# Building a minibinder interface around a tryptophan

A tryptophan sits in one of the helices of a vertebrate cytochrome c oxidase subunit, with a proline, a tyrosine and an arginine close by. That subunit was the target for a 94-residue minibinder, varied here one replacement at a time. All structures and outcomes below came from model predictions, and none from an experiment.

Target sequence: MAEDIKAKLENYRTAPFDARFPNQNQTRNCWSNYLDYHRCQKALDAKGVDNTPCDWYKRVYKSLCPMSWIEKWDDQREAGTFPGKI

Starting binder: SDALKEFITETFRPAREAAELLADYMSEERKRNFIRSALMLTLIYIRMLEREGDPKYEEMLRYLRRFRDYLRAGGYTFEEFIEALRRLVESLEQ

In silico complex, binder last:
Amino acid sequence: MAEDIKAKLENYRTAPFDARFPNQNQTRNCWSNYLDYHRCQKALDAKGVDNTPCDWYKRVYKSLCPMSWIEKWDDQREAGTFPGKI
Amino acid sequence: SDALKEFITETFRPAREAAELLADYMSEERKRNFIRSALMLTLIYIRMLEREGDPKYEEMLRYLRRFRDYLRAGGYTFEEFIEALRRLVESLEQ
């Protein structure tokens, strides 16, 4: 069952097309949710509160972003070369 | 219980919590992006459940379709969106 859900998500990795949210907006939403996940974690950690609500942003970017982009950005963050402001 | 139902419920519970916690710190653009993300995932989950074709998902589909229609209609504040999201989570947990 858990493997079935993962397979289904991989088949629907990108959100279904909606005329109000063209492909360029999907790329923008991918990027913004990646940033918001890490920004949310930083903000909640600074407040000393549970950061599990930030997992919303992670679930979104896992659904919207190509895997190769996520891997690249994770590597850049670890290397200190990530272009986004967190 | 059903793993797919739980997976979908566990998506929106953190969404409600994040929206409630962070609303005062978000720009209007981030609020619009939050709502857009909620719509995109709602559409994905509706498609997944429709492809399953199992009657046990009919109630969850009704809740998700109502939420989709609300989000598409627009004309609400972010606070009204949070309330709609809260009601969705309550329905999914039943």
């Amino acid at each position: 069952m858990a493997e079935d859900i993962k397979a289904k998500l991989e088949n629907y990795r990108t959100a279904p097309f909606d005329a109000r949210f063209p492909n360029q907006n999907q790329t923008r939403n991918c990027w913004s949710n990646y940033l918001d996940y890490h920004r949310c974690q930083k903000a909640l950690d600074a407040k000393g509160v549970d950061n599990t609500p930030c997992d919303w942003y992670k679930r979104v970017y896992k659904s919207l972003c190509p895997m190769s982009w996520i891997e690249k950005w994770d590597d850049q963050r670890e290397a200190g070369t990530f272009p986004g402001k967190i | 219980s059903d793993a797919l139902k739980e997976f979908i419920t566990e998506t929106f519970r953190p969404a409600r919590e994040a929206a409630e916690l962070l609303a005062d710190y978000m720009s209007e653009e981030r609020k619009r992006n939050f709502i857009r993300s909620a719509l995109m995932l709602t559409l994905i989950y509706i498609r997944m459940l429709e492809r399953e074709g199992d009657p046990k998902y009919e109630e969850m589909l009704r809740y998700l379709r109502r939420f989709r229609d609300y989000l598409r209609a627009g004309g609400y504040t972010f606070e009204e969106f949070i309330e709609a999201l809260r009601r969705l989570v309550e329905s999914l947990e039943q």

In the starting model, the binder's first two helices lay across the target, and both touched that tryptophan, Trp56. Each step was made on the best design so far, called the reference, and compared with it.

## Step 1: F34V

Phe34, in the binder's second helix, rested against the target's Trp56 and Tyr57. The F34V variant was predicted to bind far less tightly than the reference and was dropped. Valine only grazed the two rings, and several contacts along the binder's first helix disappeared. It was probably too short to fill the space that phenylalanine had occupied.

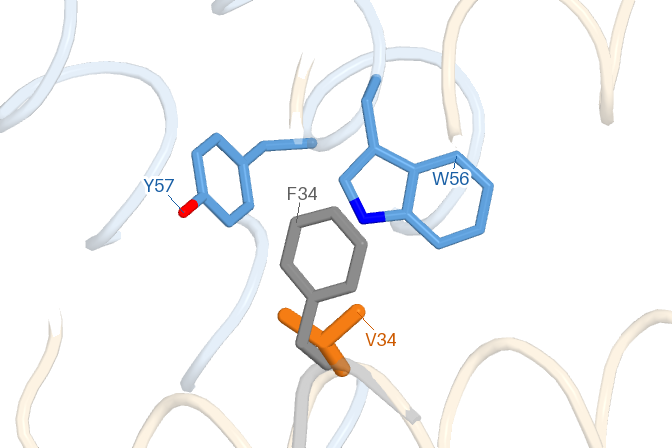
F34V beside Trp56 and Tyr57, with the old side chain in gray, the new one in orange and target residues in blue. Only one of the repeated predictions is pictured each time, with dashes for its possible hydrogen bonds; the text goes by what most predictions agree on, which may be fewer bonds.

## Step 2: P14L

Pro14, in the binder's first helix, touched the target's Pro53 and Trp56. Under P14L, predicted affinity moved upward, and the variant became the reference. Leucine lay against the target's Trp56 and Arg59, while the binder's Ala18 also reached Trp56. The larger nonpolar side chain may have covered this surface better. Leucine also suits a helix better than proline, which cannot donate a backbone hydrogen bond.

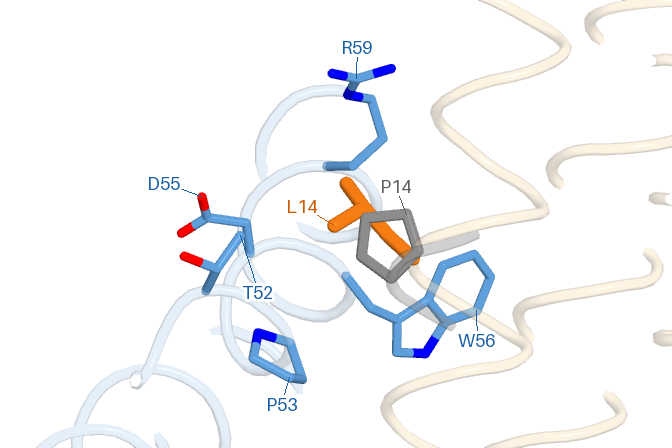
P14L with the target's Thr52, Pro53, Asp55, Trp56 and Arg59.

## Step 3: M48Y

Met48, in the binder's second helix, contacted the target's Lys8, Leu9 and Tyr12. M48Y was expected to leave binding about as it was, so the reference stayed. Tyrosine kept Leu9 and Tyr12 but lost Lys8, as did the salt bridge from the binder's Glu52. New contacts near the start of the binder's first helix may have offset those losses.

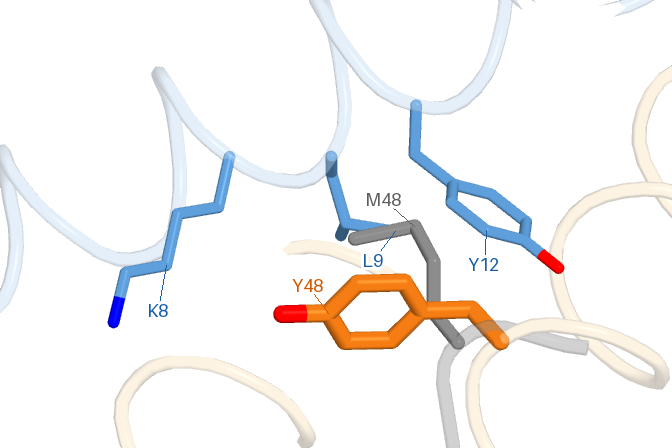
M48Y with the target's Lys8, Leu9 and Tyr12.

## Step 4: M48I

The same methionine, beside the target's Lys8, Leu9 and Tyr12, was next replaced by isoleucine. With M48I, the modelled binder held the target about as firmly, and Met48 was retained. Isoleucine touched Lys8 and Leu9 but not Tyr12. Three differently shaped side chains had fared alike, suggesting that this patch accepted nonpolar bulk without demanding an exact fit.

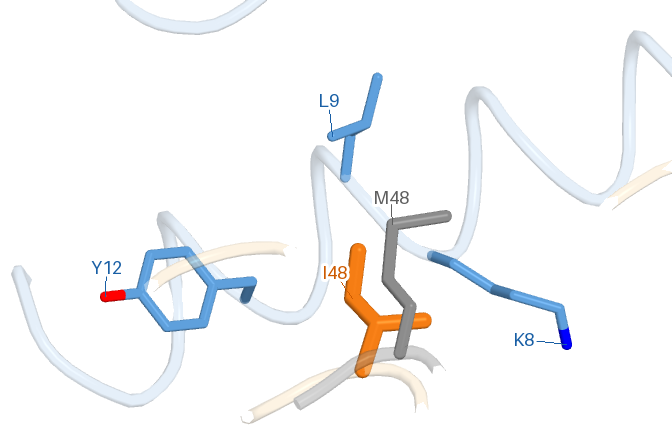
M48I with the target's Lys8, Leu9 and Tyr12.

## Step 5: F7D

Phe7, in the binder's first helix, leaned on the target's Ile5, Leu9 and Arg59, with a backbone hydrogen bond to the arginine. The F7D variant was predicted to bind more tightly and became the reference, carrying P14L with it.

Aspartate gave up the ring's packing, kept the hydrogen bond and added a salt bridge to Arg59. The binder's Glu10 also settled against that arginine. Pairing with the positive charge was apparently worth more than the lost hydrophobic contacts.

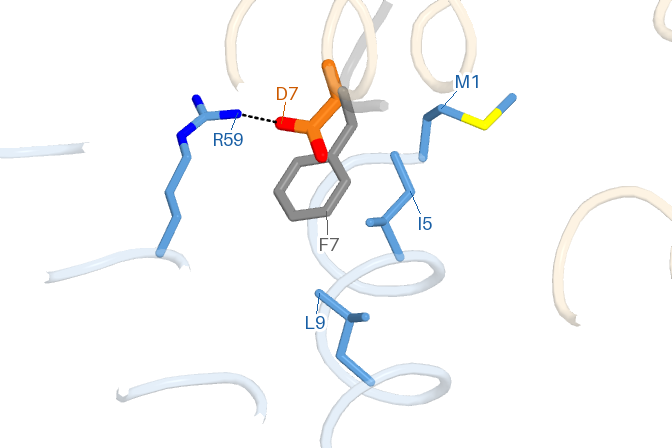
F7D with the target's Met1, Ile5, Leu9 and Arg59.

## Step 6: E59D

The binder's Glu59 sat in its third helix and made no lasting contact with the target. Under E59D, computed affinity hardly moved, and the reference stood. Aspartate made no lasting contact either. Shortening a side chain outside the interface while keeping its charge presumably changed little for the target.

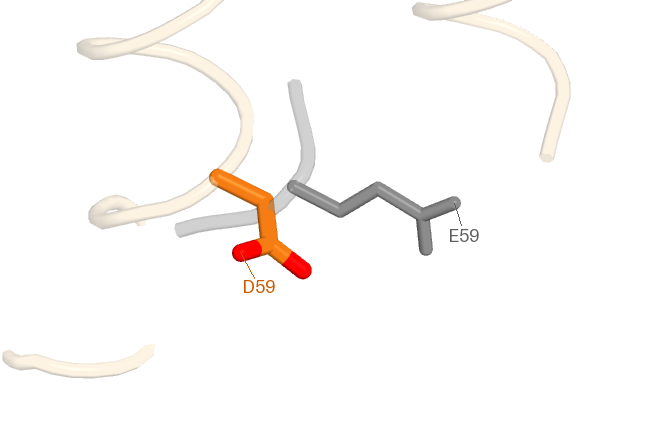
E59D, with no target residue close enough to be drawn.

## Step 7: N33M

The binder's Asn33, in the second helix, only brushed the target's Ser32. N33M was expected to leave binding essentially as it was and was not kept. Methionine reached the target's Asn29, while the binder's Ile44 lost contact with the target's Tyr12. The exchange may have been roughly even.

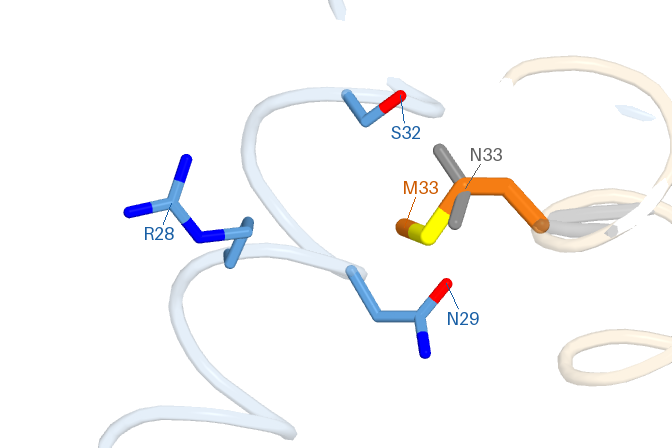
N33M, with the old binder laid onto the new pose, beside the target's Arg28, Asn29 and Ser32.

## Step 8: R47F

Arg47, in the binder's second helix, formed a hydrogen bond to the target's Tyr12. With R47F, the binder was predicted to hold on about as firmly, so arginine remained. Phenylalanine rested against the target's Tyr12 and Ala15, and this nonpolar contact seems to have made up for the hydrogen bond.

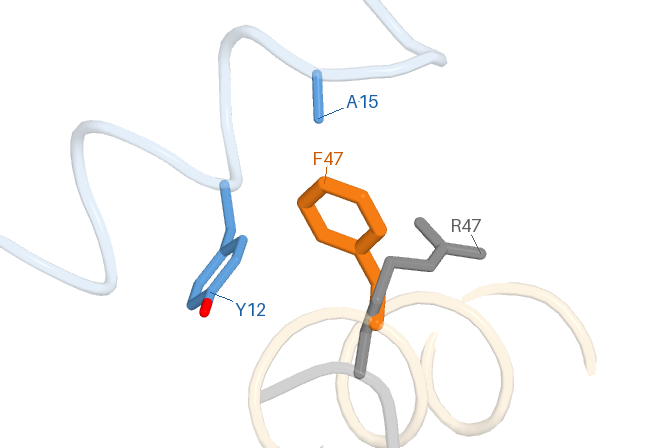
R47F with the target's Tyr12 and Ala15.

## Step 9: L14P

In the reference, the binder's Leu14 touched the target's Thr52, Asp55, Trp56 and Arg59. The L14P variant, which restored the starting residue, was predicted to bind less tightly, so leucine stayed. Proline reached only Trp56, and the binder's Ala18 lost its contact with that ring. This mirrored step 2 and supported the idea that leucine offered broader coverage, a steadier helix or both.

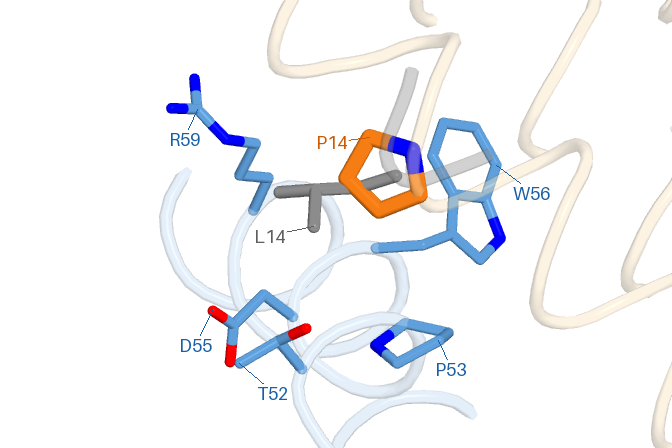
L14P with the target's Thr52, Pro53, Asp55, Trp56 and Arg59.

## Step 10: A3L

Ala3, near the beginning of the binder's first helix, lightly touched the target's Ile5. A3L was expected to make little difference to binding and was set aside. Despite its size, leucine found no consistent partner on the target, which probably explains why the extra hydrophobic surface brought no benefit.

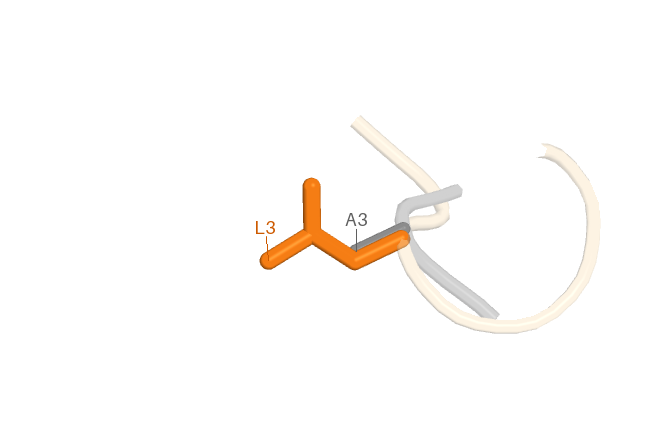
A3L, with the old binder laid onto the new pose and no target residue near enough to be drawn.

## Step 11: E52Y

Glu52, in the binder's second helix, lay against the target's Lys8 and formed a salt bridge with it. With E52Y, the modelled binder held the target about as firmly, and the reference was unchanged. Tyrosine made no lasting target contact, and the binder's Ile44 parted from the target's Tyr12. The bridge apparently contributed little, perhaps because water competes well for charges at the edge of an interface.

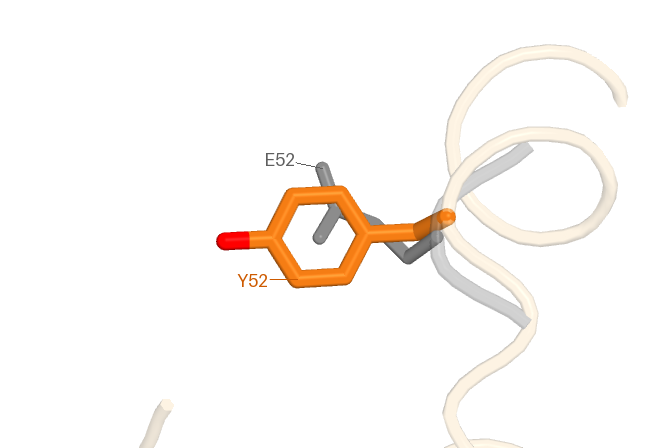
E52Y, with the old binder laid onto the new pose and no target residue close enough to appear.

## Step 12: L21V

Leu21, late in the binder's first helix, rested on the target's Pro53. The L21V variant was predicted to bind about as tightly as the reference and was not carried forward. Valine still reached Pro53, so the smaller side chain may have been enough. Three other residues of that binder helix lost target contacts, and the contacts alone did not explain why this cost so little.

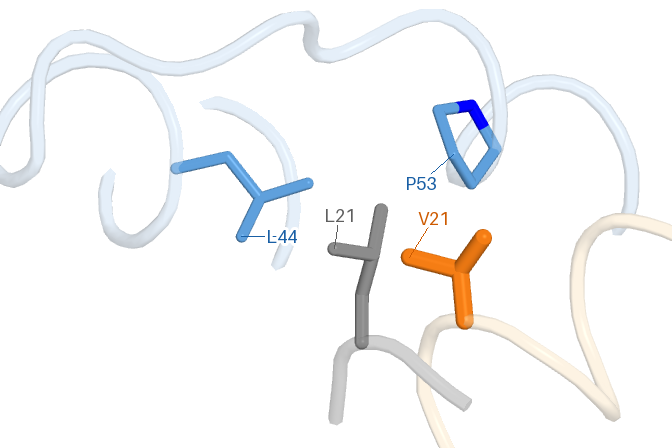
L21V with the target's Leu44 and Pro53.

## Step 13: F34R

The binder's Phe34, still against the target's Trp56 and Tyr57, was this time replaced by arginine. Under F34R, predicted affinity fell sharply, and phenylalanine stayed.

Arginine touched Tyr57 and gained both a hydrogen bond to the target's Asn33 and a salt bridge to its Asp36. However, neither it nor the binder's Ala18 packed against Trp56. Taken with the valine result, this suggested that the position needed a broad nonpolar face against both rings, which length and new polar bonds could not replace.

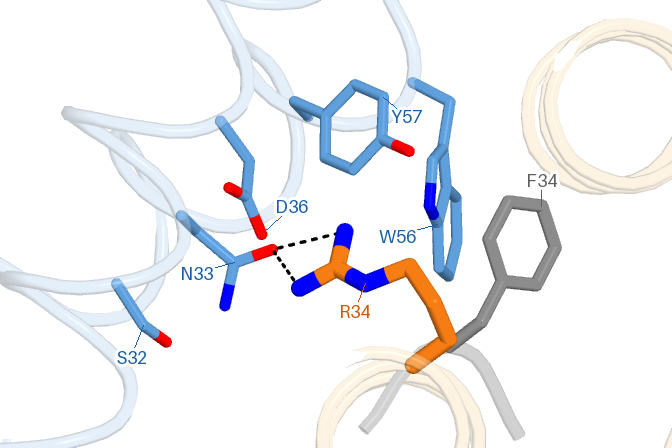
F34R with the target's Ser32, Asn33, Asp36, Trp56 and Tyr57.

## Step 14: T11E

Thr11, in the binder's first helix, nestled against the target's Trp56 and Arg59 and hydrogen-bonded to the arginine. T11E was expected to weaken binding greatly and was dropped.

Glutamate formed a salt bridge with Arg59 but lost Trp56. The binder's Asp7 also lost its backbone hydrogen bond to Arg59, and its Glu10 no longer lay against that residue. Compact threonine probably served both target residues at once, whereas the longer acid disturbed an existing network.

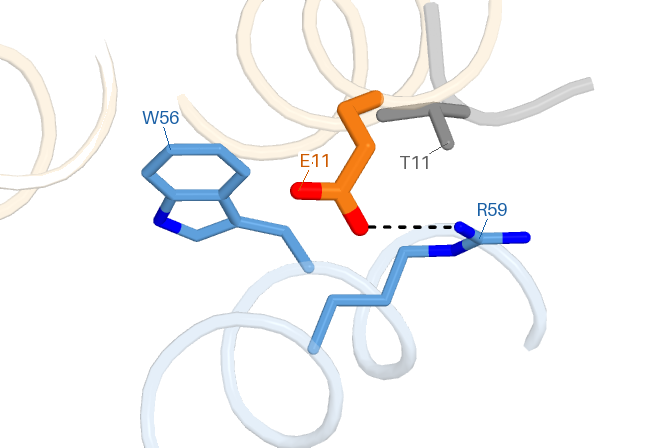
T11E with the target's Trp56 and Arg59.

## Step 15: Y25E

Tyr25, in the loop between the binder's first two helices, made only glancing contact with the target's Lys47. With Y25E, the binder was predicted to hold the target more firmly, and this became the reference.

Glutamate formed a salt bridge with Lys47. The binder's Leu22 shifted from the target's Tyr57 to its Leu44, and the binder's Ala18 and Ile44 each lost a contact. The charge pair was the likeliest source of the gain, since it replaced a marginal interaction.

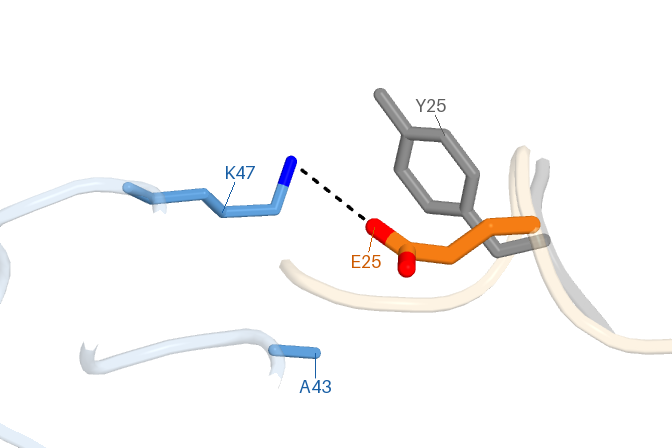
Y25E with the target's Ala43 and Lys47.

## Step 16: M40N

Met40, in the binder's second helix, lay against the target's Asn29 and Leu64. The M40N variant was computed to bind about as tightly as the reference, which kept its methionine. The shorter, polar asparagine only skimmed both residues, suggesting that close packing there added little.

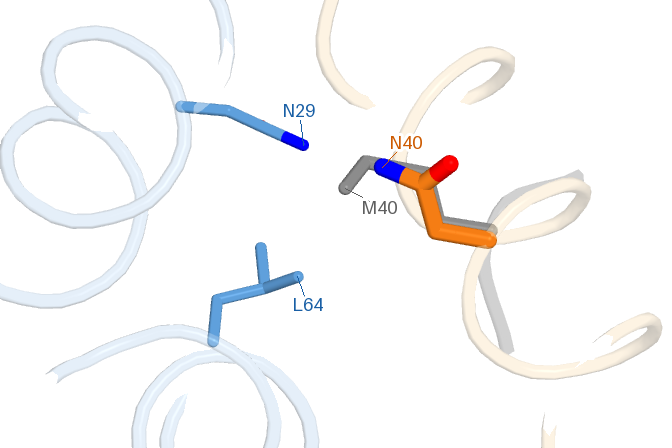
M40N with the target's Asn29 and Leu64.

## Step 17: R51E

Arg51, in the binder's second helix, scarcely reached the target's Tyr12. Under R51E, predicted affinity stayed roughly level, and the replacement was not kept. Glutamate's contact with Tyr12 was just as faint. Neither side chain formed a salt bridge with the target, which may be why reversing the charge mattered so little.

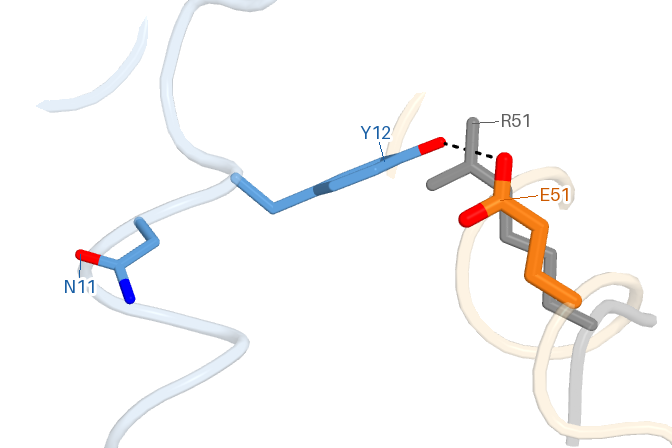
R51E with the target's Asn11 and Tyr12.

## What this target wants from a binder

The best design carried F7D + P14L + Y25E. It was predicted to bind far better than the start, and its interface was modelled with confidence.

Final binder: SDALKEDITETFRLAREAAELLADEMSEERKRNFIRSALMLTLIYIRMLEREGDPKYEEMLRYLRRFRDYLRAGGYTFEEFIEALRRLVESLEQ

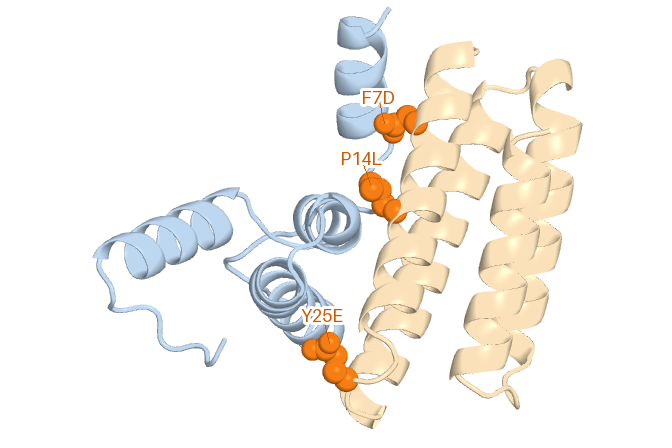
The final complex, with the target in pale blue, the binder in pale orange and the side chains changed by F7D + P14L + Y25E as orange spheres.

The predictions favored close packing around the target's Trp56. On the binder, that meant an aromatic ring at position 34, a compact hydrogen-bonding threonine at 11 and a helix-friendly, nonpolar leucine at 14. The binder's Ala15, Ala38 and Leu41 also touched the tryptophan, although they were never varied.

Around that core, the predictions favored acidic side chains at binder positions 7 and 25, paired with the target's Arg59 and Lys47. Binder positions 3, 21, 33, 40, 47, 48, 51, 52 and 59 tolerated the replacements tried without a clear gain.

The models argued against proline at binder position 14, valine or arginine at 34, and glutamate at 11. In all three large predicted losses, the replaced position gave up close contact with the target's Trp56, twice while gaining a salt bridge. New charge pairs were favored only where they left the side chains at 11, 14 and 34 packed against that tryptophan.